# Covering a Greasy Helical Patch Ringed by Acids: A Nanobody Against an Anti-Sigma Factor

The target is an anti-sigma factor from *Actinospica*, possibly a single domain of it. Proteins of this family bind sigma factors and so restrain transcription. The binder is a nanobody, a single antibody domain that meets its target mainly through three loops: CDR1, CDR2 and CDR3. Structures and outcomes here are alike computed: each effect is a model's judgement of a predicted interface, and no experiment has confirmed any of them.

Both chains are numbered sequentially from their first residue, so the nanobody numbers do not follow an antibody scheme.

Target sequence: MAELTVLADKDYLPLARISAMQVAALLQLPLPQVADLRLAVDEACTTFLVAAPGRSVEPAAVSGGRLYLCYDRYPDHLLVTVRGAAPAMWPAQDELGWEMLQAVAASVGTEVADGIGTLTFIEPLEP

Starting nanobody: DVQLVESGGGLVQPGGSLRLSCAASESISDDDYNAWYRQGPGEQRELVAVILASGRIKYADSVKGRFTISRDNAKNMVYLLMSNLRPEDTAVYYCNRTTFAPWGQGTQVTVSS

Co-folded model of the target and the binder:
Amino acid sequence: MAELTVLADKDYLPLARISAMQVAALLQLPLPQVADLRLAVDEACTTFLVAAPGRSVEPAAVSGGRLYLCYDRYPDHLLVTVRGAAPAMWPAQDELGWEMLQAVAASVGTEVADGIGTLTFIEPLEP
Amino acid sequence: DVQLVESGGGLVQPGGSLRLSCAASESISDDDYNAWYRQGPGEQRELVAVILASGRIKYADSVKGRFTISRDNAKNMVYLLMSNLRPEDTAVYYCNRTTFAPWGQGTQVTVSS
Repeated sequence: MAELTVLADKDYLPLARISAMQVAALLQLPLPQVADLRLAVDEACTTFLVAAPGRSVEPAAVSGGRLYLCYDRYPDHLLVTVRGAAPAMWPAQDELGWEMLQAVAASVGTEVADGIGTLTFIEPLEP
Repeated sequence: DVQLVESGGGLVQPGGSLRLSCAASESISDDDYNAWYRQGPGEQRELVAVILASGRIKYADSVKGRFTISRDNAKNMVYLLMSNLRPEDTAVYYCNRTTFAPWGQGTQVTVSS
């Protein structure tokens, strides 16, 4: 349905948020559901930027590289995929953000291969 | 700027109840969610309960069935009703509404005999 690439940098997360809002508008989602999708995308992208909680490392405002976002529409759900270089202890290095993502999104999945993290979740679509 | 103030904490016996309140200084239409968090002694802060923009409510497994989050939009208040409290619920409790709001001072809840 749509895909974009942004720098893995907190200053570029607003572009990811806008992409979520635009995809939600194309699907004609109710405004409250638009807000939930935006939150889910924001938290999903942030997992790639945040340093492990309680560790003596610099805040992970920038992790380098790029984030790839992909939106795939299915009859009963939207599949969202976020991929990028996986920080140490990904995805739960920011436990609060990870918990919030699991609260707002369904079917959250993660995979790491060759240092690349892939995070997926779905947004249910009501016919 | 929206300011969030937590209140309602205190010392309570196991099995007891408390109602926490979160007051906002003004109504802000860009809030995405309303959430309660807690941080116990020597522990990391954790999500306890959330009301999402869609109205969906989620609870941490450790408090499900015992805690109830609610809100009163007319008063700009969010509440956490805690029932059947246990010693492991001892923590500083915080509320938050957006990624832009800083953490407040929190309110201490202590469950001890």

The site poses a mixed chemical problem. Its helices present hydrophobic side chains, including target L39, L96, M100 and V104, which favor a close, greasy fit. Among them sit acids, including target D36, E43, D94, E95 and E99, which are costly to bury without a partner. A binder must cover the first group while answering the second.

The starting nanobody did some of each. In CDR1, Y33 lay against target L39 and M100. In CDR2, V50 touched M100, L52 touched V104, K58 touched A103, S54 hydrogen-bonded to D36, and R56 formed a salt bridge with D36. The framework helped too: Y37, R45 and W103 rested on target L96, and L47 contacted E99 and M100.

Each round below made its changes to the best design so far, called the baseline.

## Round 1: A35M/V50F

For variant A35M/V50F, the predicted affinity showed a large loss, so the baseline stayed as it was. Binder A35, in CDR1, had only grazed target M100, while V50, in CDR2, had packed against it. The model could not place the variant reliably, leaving no new contacts to read. Both replacements are bulkier, and may have crowded the surface around M100.

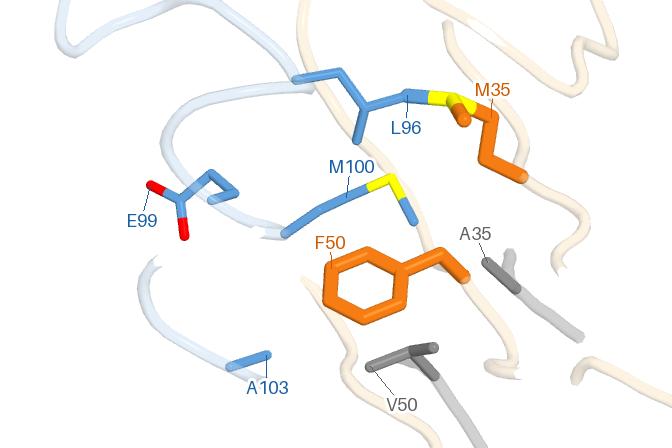
Binder changes A35M and V50F near target L96, E99, M100 and A103, with old side chains in gray, new ones in orange and target residues in blue. Only one of the repeated predictions is pictured each time, with dashes for its possible hydrogen bonds; the description keeps to bonds found in a majority of the models.

## Round 2: L52M/S54I

In this binder, L52M/S54I was predicted to reduce binding by a large margin, and the baseline was kept. Both positions are in CDR2. L52 had rested on target V104; S54 had touched P32 and hydrogen-bonded to D36. The variant's placement was again unreliable. Isoleucine's side chain cannot hydrogen-bond, so D36 may have lost a polar partner, though L52M came along and could share the blame.

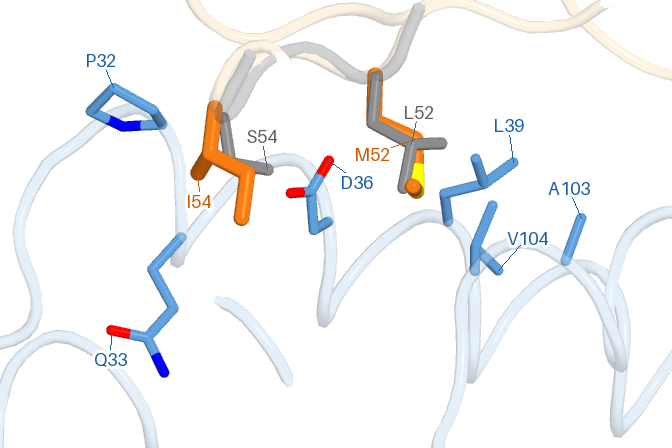
Binder changes L52M and S54I, shown with target P32, Q33, D36, L39, A103 and V104.

## Round 3: S54G/R56E

The verdict on S54G/R56E was strongly reduced binding, as predicted by the model; the baseline did not change. In CDR2, S54 and R56 had both engaged target D36, the arginine through a salt bridge, and R56 also hydrogen-bonded to the backbone of V104. No dependable pose emerged for the variant. Glutamate would put a negative charge where a positive one had faced an acid, so repulsion is a likely contributor.

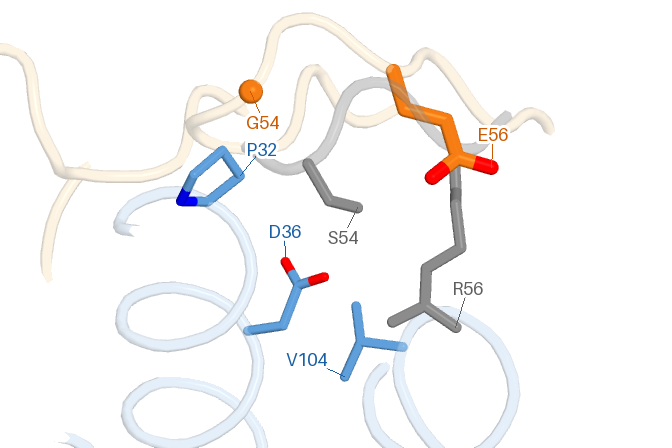
Binder changes S54G and R56E beside target P32, D36 and V104.

## Round 4: D32Y/Y33D

For variant D32Y/Y33D, predicted affinity fell by a large amount, and the baseline carried on unaltered. These CDR1 neighbors had different roles: D32 made no steady contact, while Y33 covered target L39 and M100. The model gave no trustworthy pose for the variant. Aspartate is small and charged, a poor substitute for an aromatic ring over hydrophobic side chains, which may explain much of the loss.

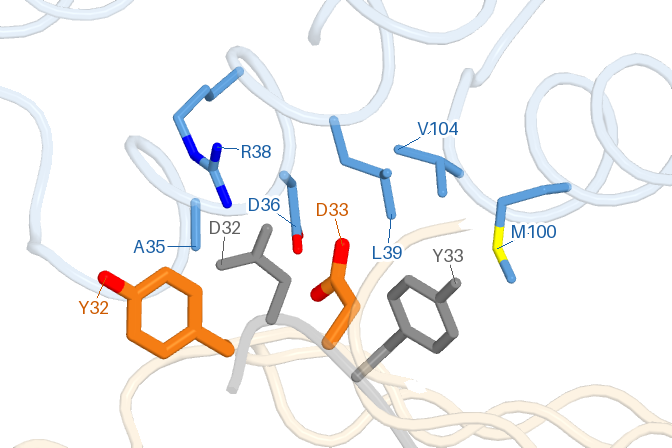
Binder changes D32Y and Y33D, with target A35, D36, R38, L39, M100 and V104.

## Round 5: D31E/T99R

In this binder, D31E/T99R was predicted to improve binding, and the pair became the new baseline. In CDR1, position 31 made no steady contact before or after. In CDR3, T99 had only brushed target D42, whereas R99 formed salt bridges with E43 and D94 and lay against L96 and G97. A positive charge among acids probably helped, but since the changes came together, D31E cannot be ruled out as a contributor.

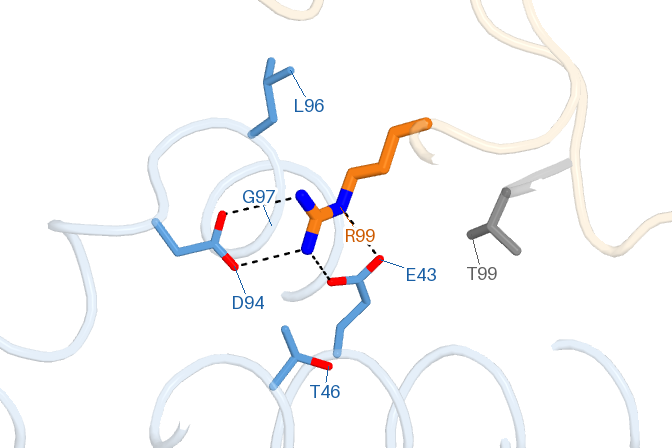
Binder change T99R, with target E43, T46, D94, L96 and G97; the old binder is laid onto the new pose.

## Round 6: Y33W/F100L

The verdict on Y33W/F100L was a large predicted reduction in binding, so neither change was kept. In CDR1, W33 held on to target L39 but lost M100. In CDR3, F100 had barely reached E43, while L100 settled against K10, T46 and L49. The lost M100 contact may have mattered, but the contacts do not explain so large a drop: the new leucine touched more of the target than the old phenylalanine had.

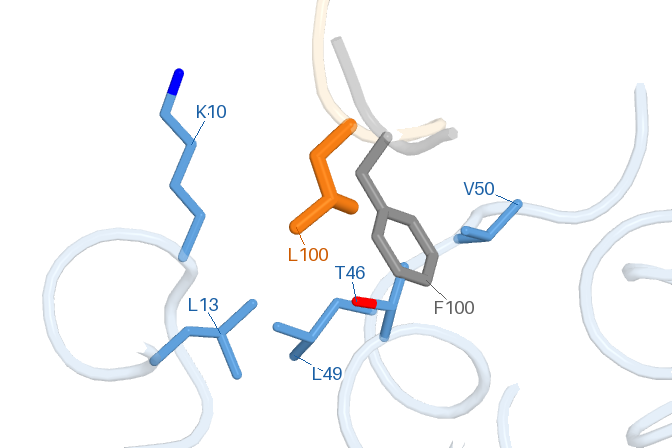
Binder change F100L near target K10, T46, L49 and V50, plus L13, with the old binder laid onto the new pose.

## Round 7: L52F/R99T

For variant L52F/R99T, the model predicted an affinity loss, and the baseline was retained. In CDR2, L52 had touched target D36 and V104; F52 instead spread over L39, M100, A103 and V104. In CDR3, T99 kept only faint contact with E43 and T46, giving up arginine's salt bridges with E43 and D94. Losing that positive charge may have outweighed the extra hydrophobic cover, though the pairing leaves L52F's own effect unknown.

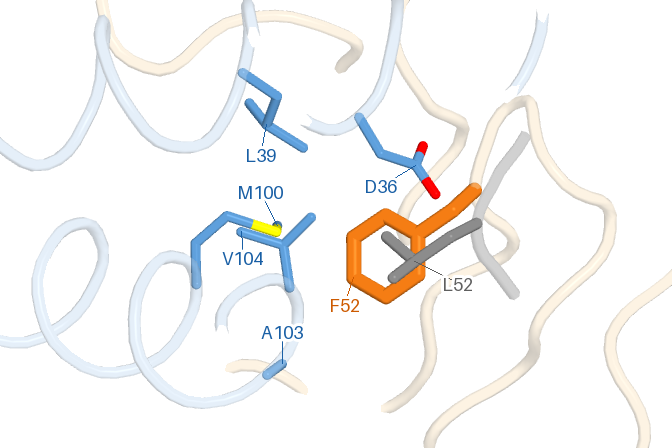
Binder change L52F, shown with target D36, L39, M100, A103 and V104.

## Round 8: D32F/R56V

In this binder, D32F/R56V was predicted to reduce binding greatly, and the baseline stood. F32, in CDR1, gained a contact with target R38, E31 gained a backbone hydrogen bond to the same residue, and F100 now met T46. In CDR2, however, V56 had no steady contact, so the salt bridge with D36 and the hydrogen bond to V104's backbone were gone. Valine carries no charge to offer D36, a plausible reason for the loss.

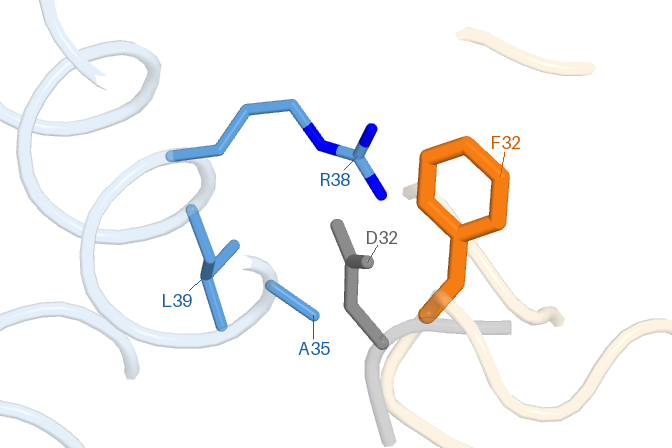
Binder change D32F near target A35, R38 and L39.

## Round 9: R56K/R99T

The verdict on R56K/R99T was reduced predicted binding, and the baseline remained in place. K56, in CDR2, made no steady contact, although lysine is positively charged like the arginine that had paired with target D36. In CDR3, T99 only skimmed L39 and D42, without arginine's links to E43 and D94. Two charged anchors were missing at once, which fits the loss but does not divide it between the changes.

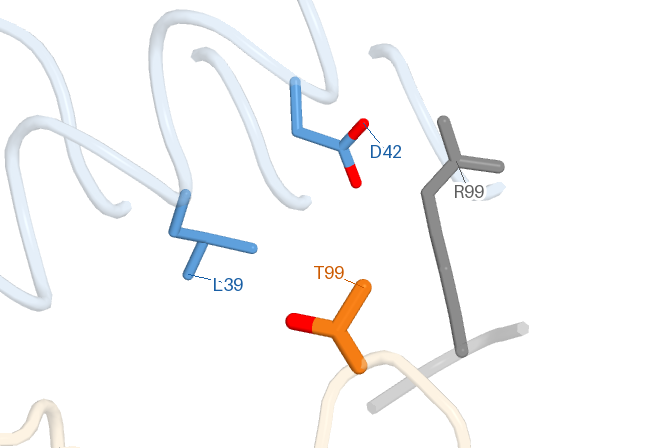
Binder change R99T, with target L39 and D42 and the old binder laid onto the new pose.

## Round 10: D30S/A101G

For variant D30S/A101G, the predicted affinity showed a gain, and both changes entered the baseline. In CDR1, D30 had made no steady contact, and S30 merely grazed target P32. In CDR3, position 101 was free of steady contacts before and after. The contacts therefore say little about the cause. Removing a negative charge from a binder that faces an acid-rich surface may have helped, but that is only an inference.

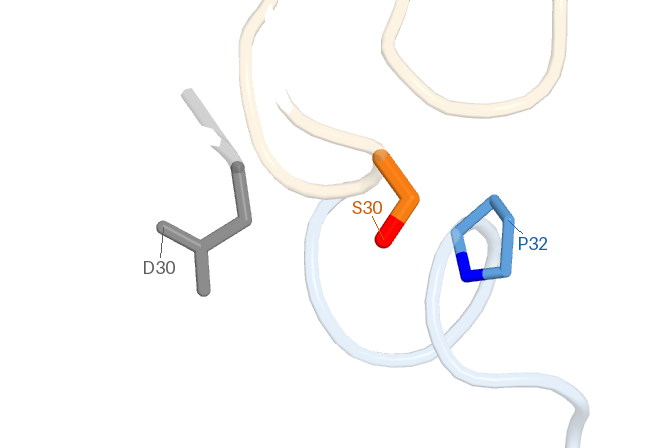
Binder change D30S beside target P32, with the old binder laid onto the new pose.

## Round 11: E31F/F100G

In this binder, E31F/F100G was predicted to weaken binding substantially, so the baseline was unchanged. In CDR1, E31 had rested on target A35, a contact that F31 lost. F100, in CDR3, had no steady contact, nor did G100. Elsewhere, D32 gained a salt bridge with R38, but A53 let go of P32, and both A53 and S54 lost backbone hydrogen bonds to D36. That weaker hold on D36 may account for part of the drop.

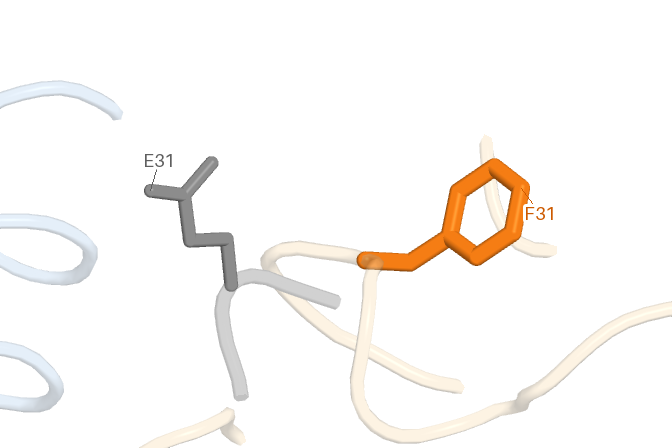
Binder change E31F, with the old binder laid onto the new pose and no target residue near enough to be drawn.

## Round 12: S30L/R56T

The verdict on S30L/R56T was greatly reduced binding, by prediction, and the baseline was kept. L30, in CDR1, lost the light touch on target P32. T56, in CDR2, made no steady contact in place of arginine's salt bridge with D36 and hydrogen bond to V104's backbone. The whole pose shifted, and backbone hydrogen bonds from L47 to E99 and from S54 to D36 also disappeared. Threonine is uncharged, so D36 probably missed its positive partner.

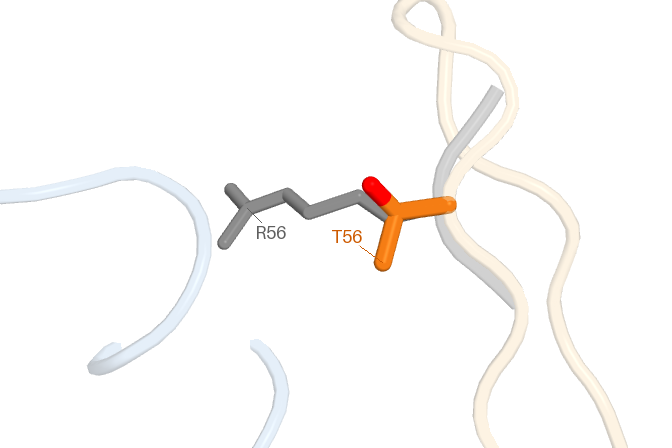
Binder change R56T, with the old binder laid onto the new pose and no target residue near enough to be drawn.

## Round 13: I28S/F100W

For variant I28S/F100W, predicted affinity rose, and the variant became the baseline. Position 28, in CDR1, had no steady contact with either residue. In CDR3, F100 had none either, but W100 packed against target T46. Tryptophan's larger aromatic surface may have supplied useful cover there. The contacts point toward W100, yet I28S was never tested apart from it and may have contributed.

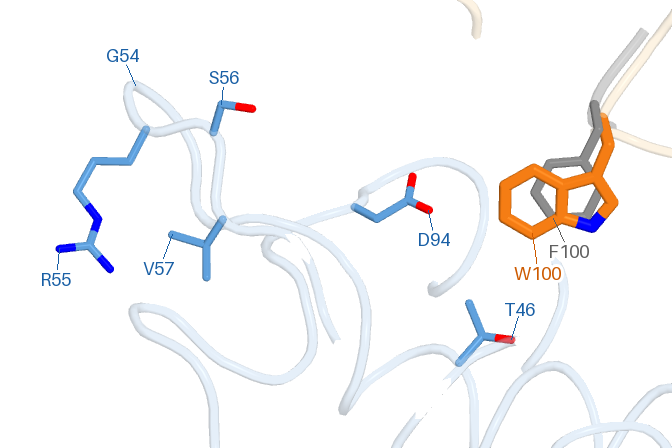
Binder change F100W, with target T46 and D94 and the neighboring stretch G54, R55, S56 and V57.

## Round 14: A53Y/S54Y

In this binder, A53Y/S54Y was predicted to reduce binding by a wide margin, and the baseline held. In CDR2, A53 had touched target P32 and hydrogen-bonded to D36 through its backbone; Y53 did neither. S54 had bonded to D36 through both backbone and side chain, while Y54 only rested on P32. The pose shifted as well. Two bulky rings in place of small residues may have prevented the close approach to D36.

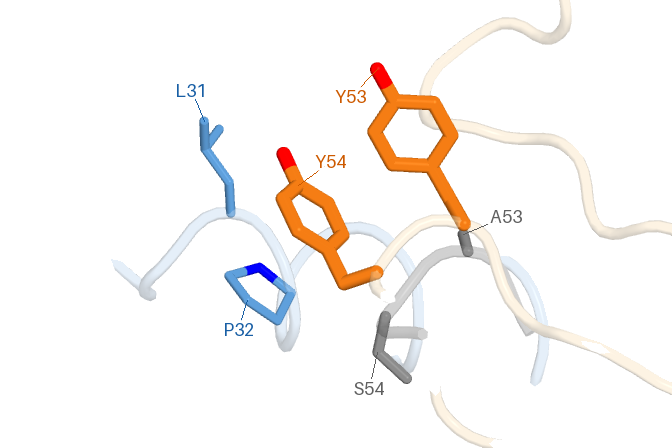
Binder changes A53Y and S54Y near target L31 and P32, with the old binder laid onto the new pose.

## Round 15: S54R/K58W

The verdict on S54R/K58W was essentially unchanged predicted binding, and the baseline stayed. In CDR2, R54 formed salt bridges with target D36 and E123, while W58 rested on A103 just as K58 had. Meanwhile R56 lost its salt bridge with D36, and R99 lost the one with D94. New charge pairing seems to have been offset by old pairing given up, which would fit a result near parity.

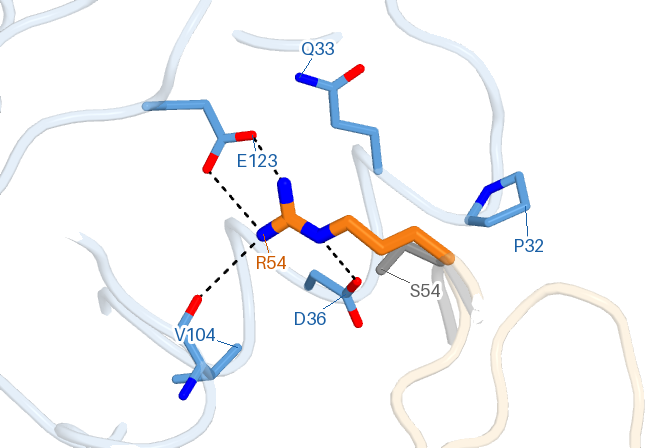
Binder change S54R, with target P32, Q33, D36, V104 and E123.

## Round 16: R56F/R99K

For variant R56F/R99K, the model predicted a large affinity loss, leaving the baseline in place. R56, in CDR2, had paired with target D36; R99, in CDR3, had paired with E43 and D94 while covering L96 and G97. The variant had no reliable pose, so its new contacts are unknown. Phenylalanine removes the charge facing D36, a probable contributor, whereas lysine keeps a positive charge and its share is unclear.

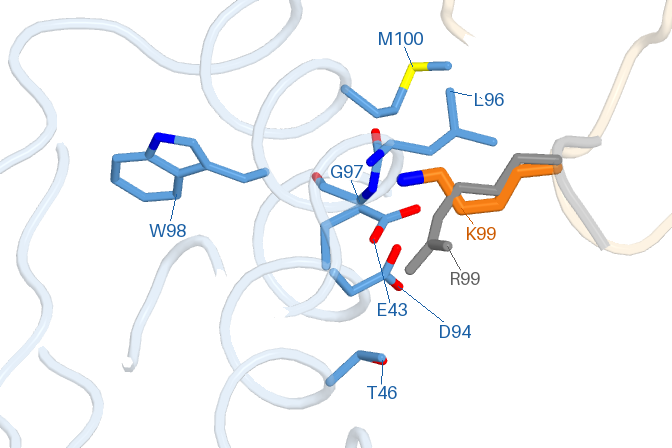
Binder change R99K laid onto the earlier design's pose, with target E43, T46, D94, L96, G97, W98 and M100.

## Round 17: N34D/S54R

In this binder, N34D/S54R was predicted to reduce binding strongly, and the baseline was not replaced. Position 34, in CDR1, made no steady contact before or after. In CDR2, R54 formed a salt bridge with target D36 and touched P32, but the pose shifted and Y37 lost both L96 and M100. N34D adds a negative charge to a binder facing many acids, which may have hurt; the pairing prevents a firm assignment.

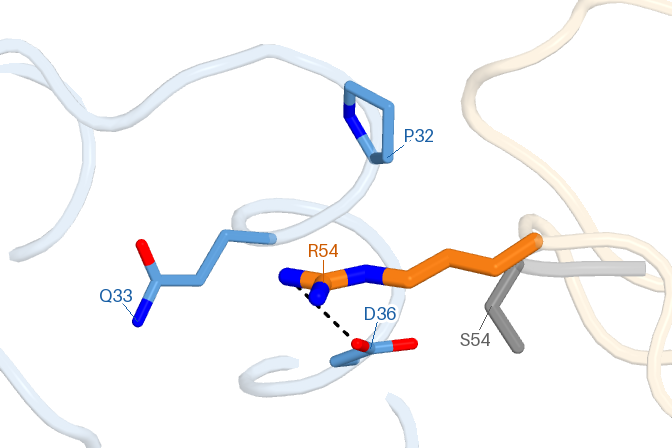
Binder change S54R near target P32, Q33 and D36, with the old binder laid onto the new pose.

## Round 18: E31D/S54R

The verdict on E31D/S54R was strongly reduced binding, again as a prediction, and the baseline persisted. In CDR1, the shorter D31 moved from target A35 to L31. In CDR2, R54 paired with D36, and D32 gained a salt bridge with R38. Yet the pose shifted: Y33 lost M100, and Y37 lost L96 and M100. Less aromatic cover over the hydrophobic patch may explain the drop despite the added charge pairing.

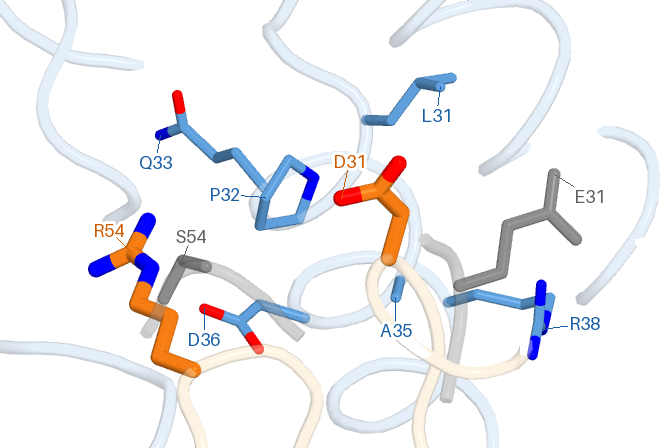
Binder changes E31D and S54R, with target L31, P32, Q33, A35, D36 and R38.

## Round 19: S30I/R56P

For variant S30I/R56P, predicted affinity dropped sharply, and the baseline was left intact. I30, in CDR1, lost the faint touches on target L31 and P32. P56, in CDR2, made no steady contact, ending arginine's salt bridge with D36 and its hydrogen bond to V104's backbone. The pose shifted, and although W100 gained K10 and L13, that did not compensate. Proline has no charge to offer D36, a likely part of the loss.

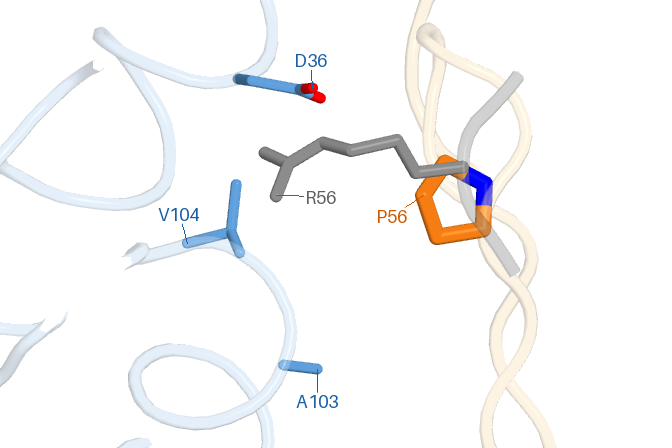
Binder change R56P beside target D36, A103 and V104.

## The best design

The best design was the baseline set in round 13. It carried I28S, D30S, D31E, T99R, F100W and A101G, and its predicted binding was far better than the start's.

Final nanobody: DVQLVESGGGLVQPGGSLRLSCAASESSSSEDYNAWYRQGPGEQRELVAVILASGRIKYADSVKGRFTISRDNAKNMVYLLMSNLRPEDTAVYYCNRTRWGPWGQGTQVTVSS

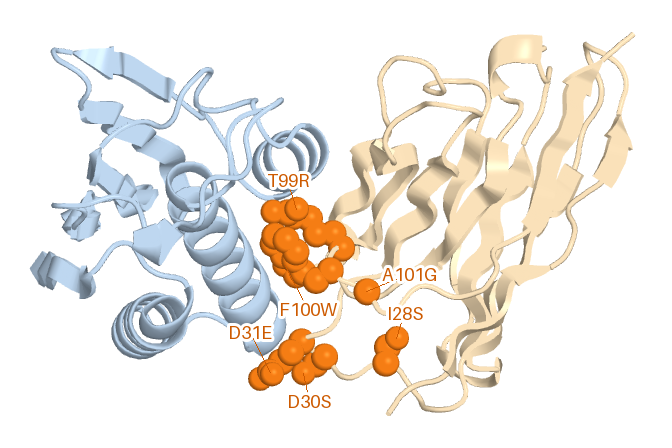
The whole final complex, with the target in pale blue, the binder in pale orange and the side chains that differ from the start as orange spheres.

## What this target wants from a binder

The predictions favor a positively charged, hydrogen-bonding side chain facing target D36. Binder R56 filled that role, and every replacement tried there, whether acidic, uncharged or even lysine, came with a loss. Each was paired with another change, so the position's importance is well supported but its exact share is not. Near the other acids, R99 offered a charge to E43 and D94. Variants that removed it fared worse, though never alone.

Over the hydrophobic patch, the predictions favor keeping Y33 against L39 and M100, with framework Y37 on L96 and M100. Aspartate or tryptophan at position 33 accompanied large losses. L52 suits V104: neither methionine nor phenylalanine came with a gain, even where the latter touched more of the target. W100 appears to suit T46, with the caveat that it arrived alongside I28S.

Small residues seem best where CDR2 approaches D36. A53 and S54 hydrogen-bond there, and paired tyrosines were predicted to be harmful. Arginine at position 54 could reach D36, but it gave parity at best and large losses in other pairings, so more charge is not automatically better.

What to avoid, then, is an acid facing D36, bulk that disturbs the close CDR2 approach, and any trade of Y33 or Y37 contacts for scattered new ones. Binder E46 still sits near target E99, a like-charge pairing that no round tested. Several gains, especially D30S/A101G, have no clear explanation in the contacts and are best treated as open questions.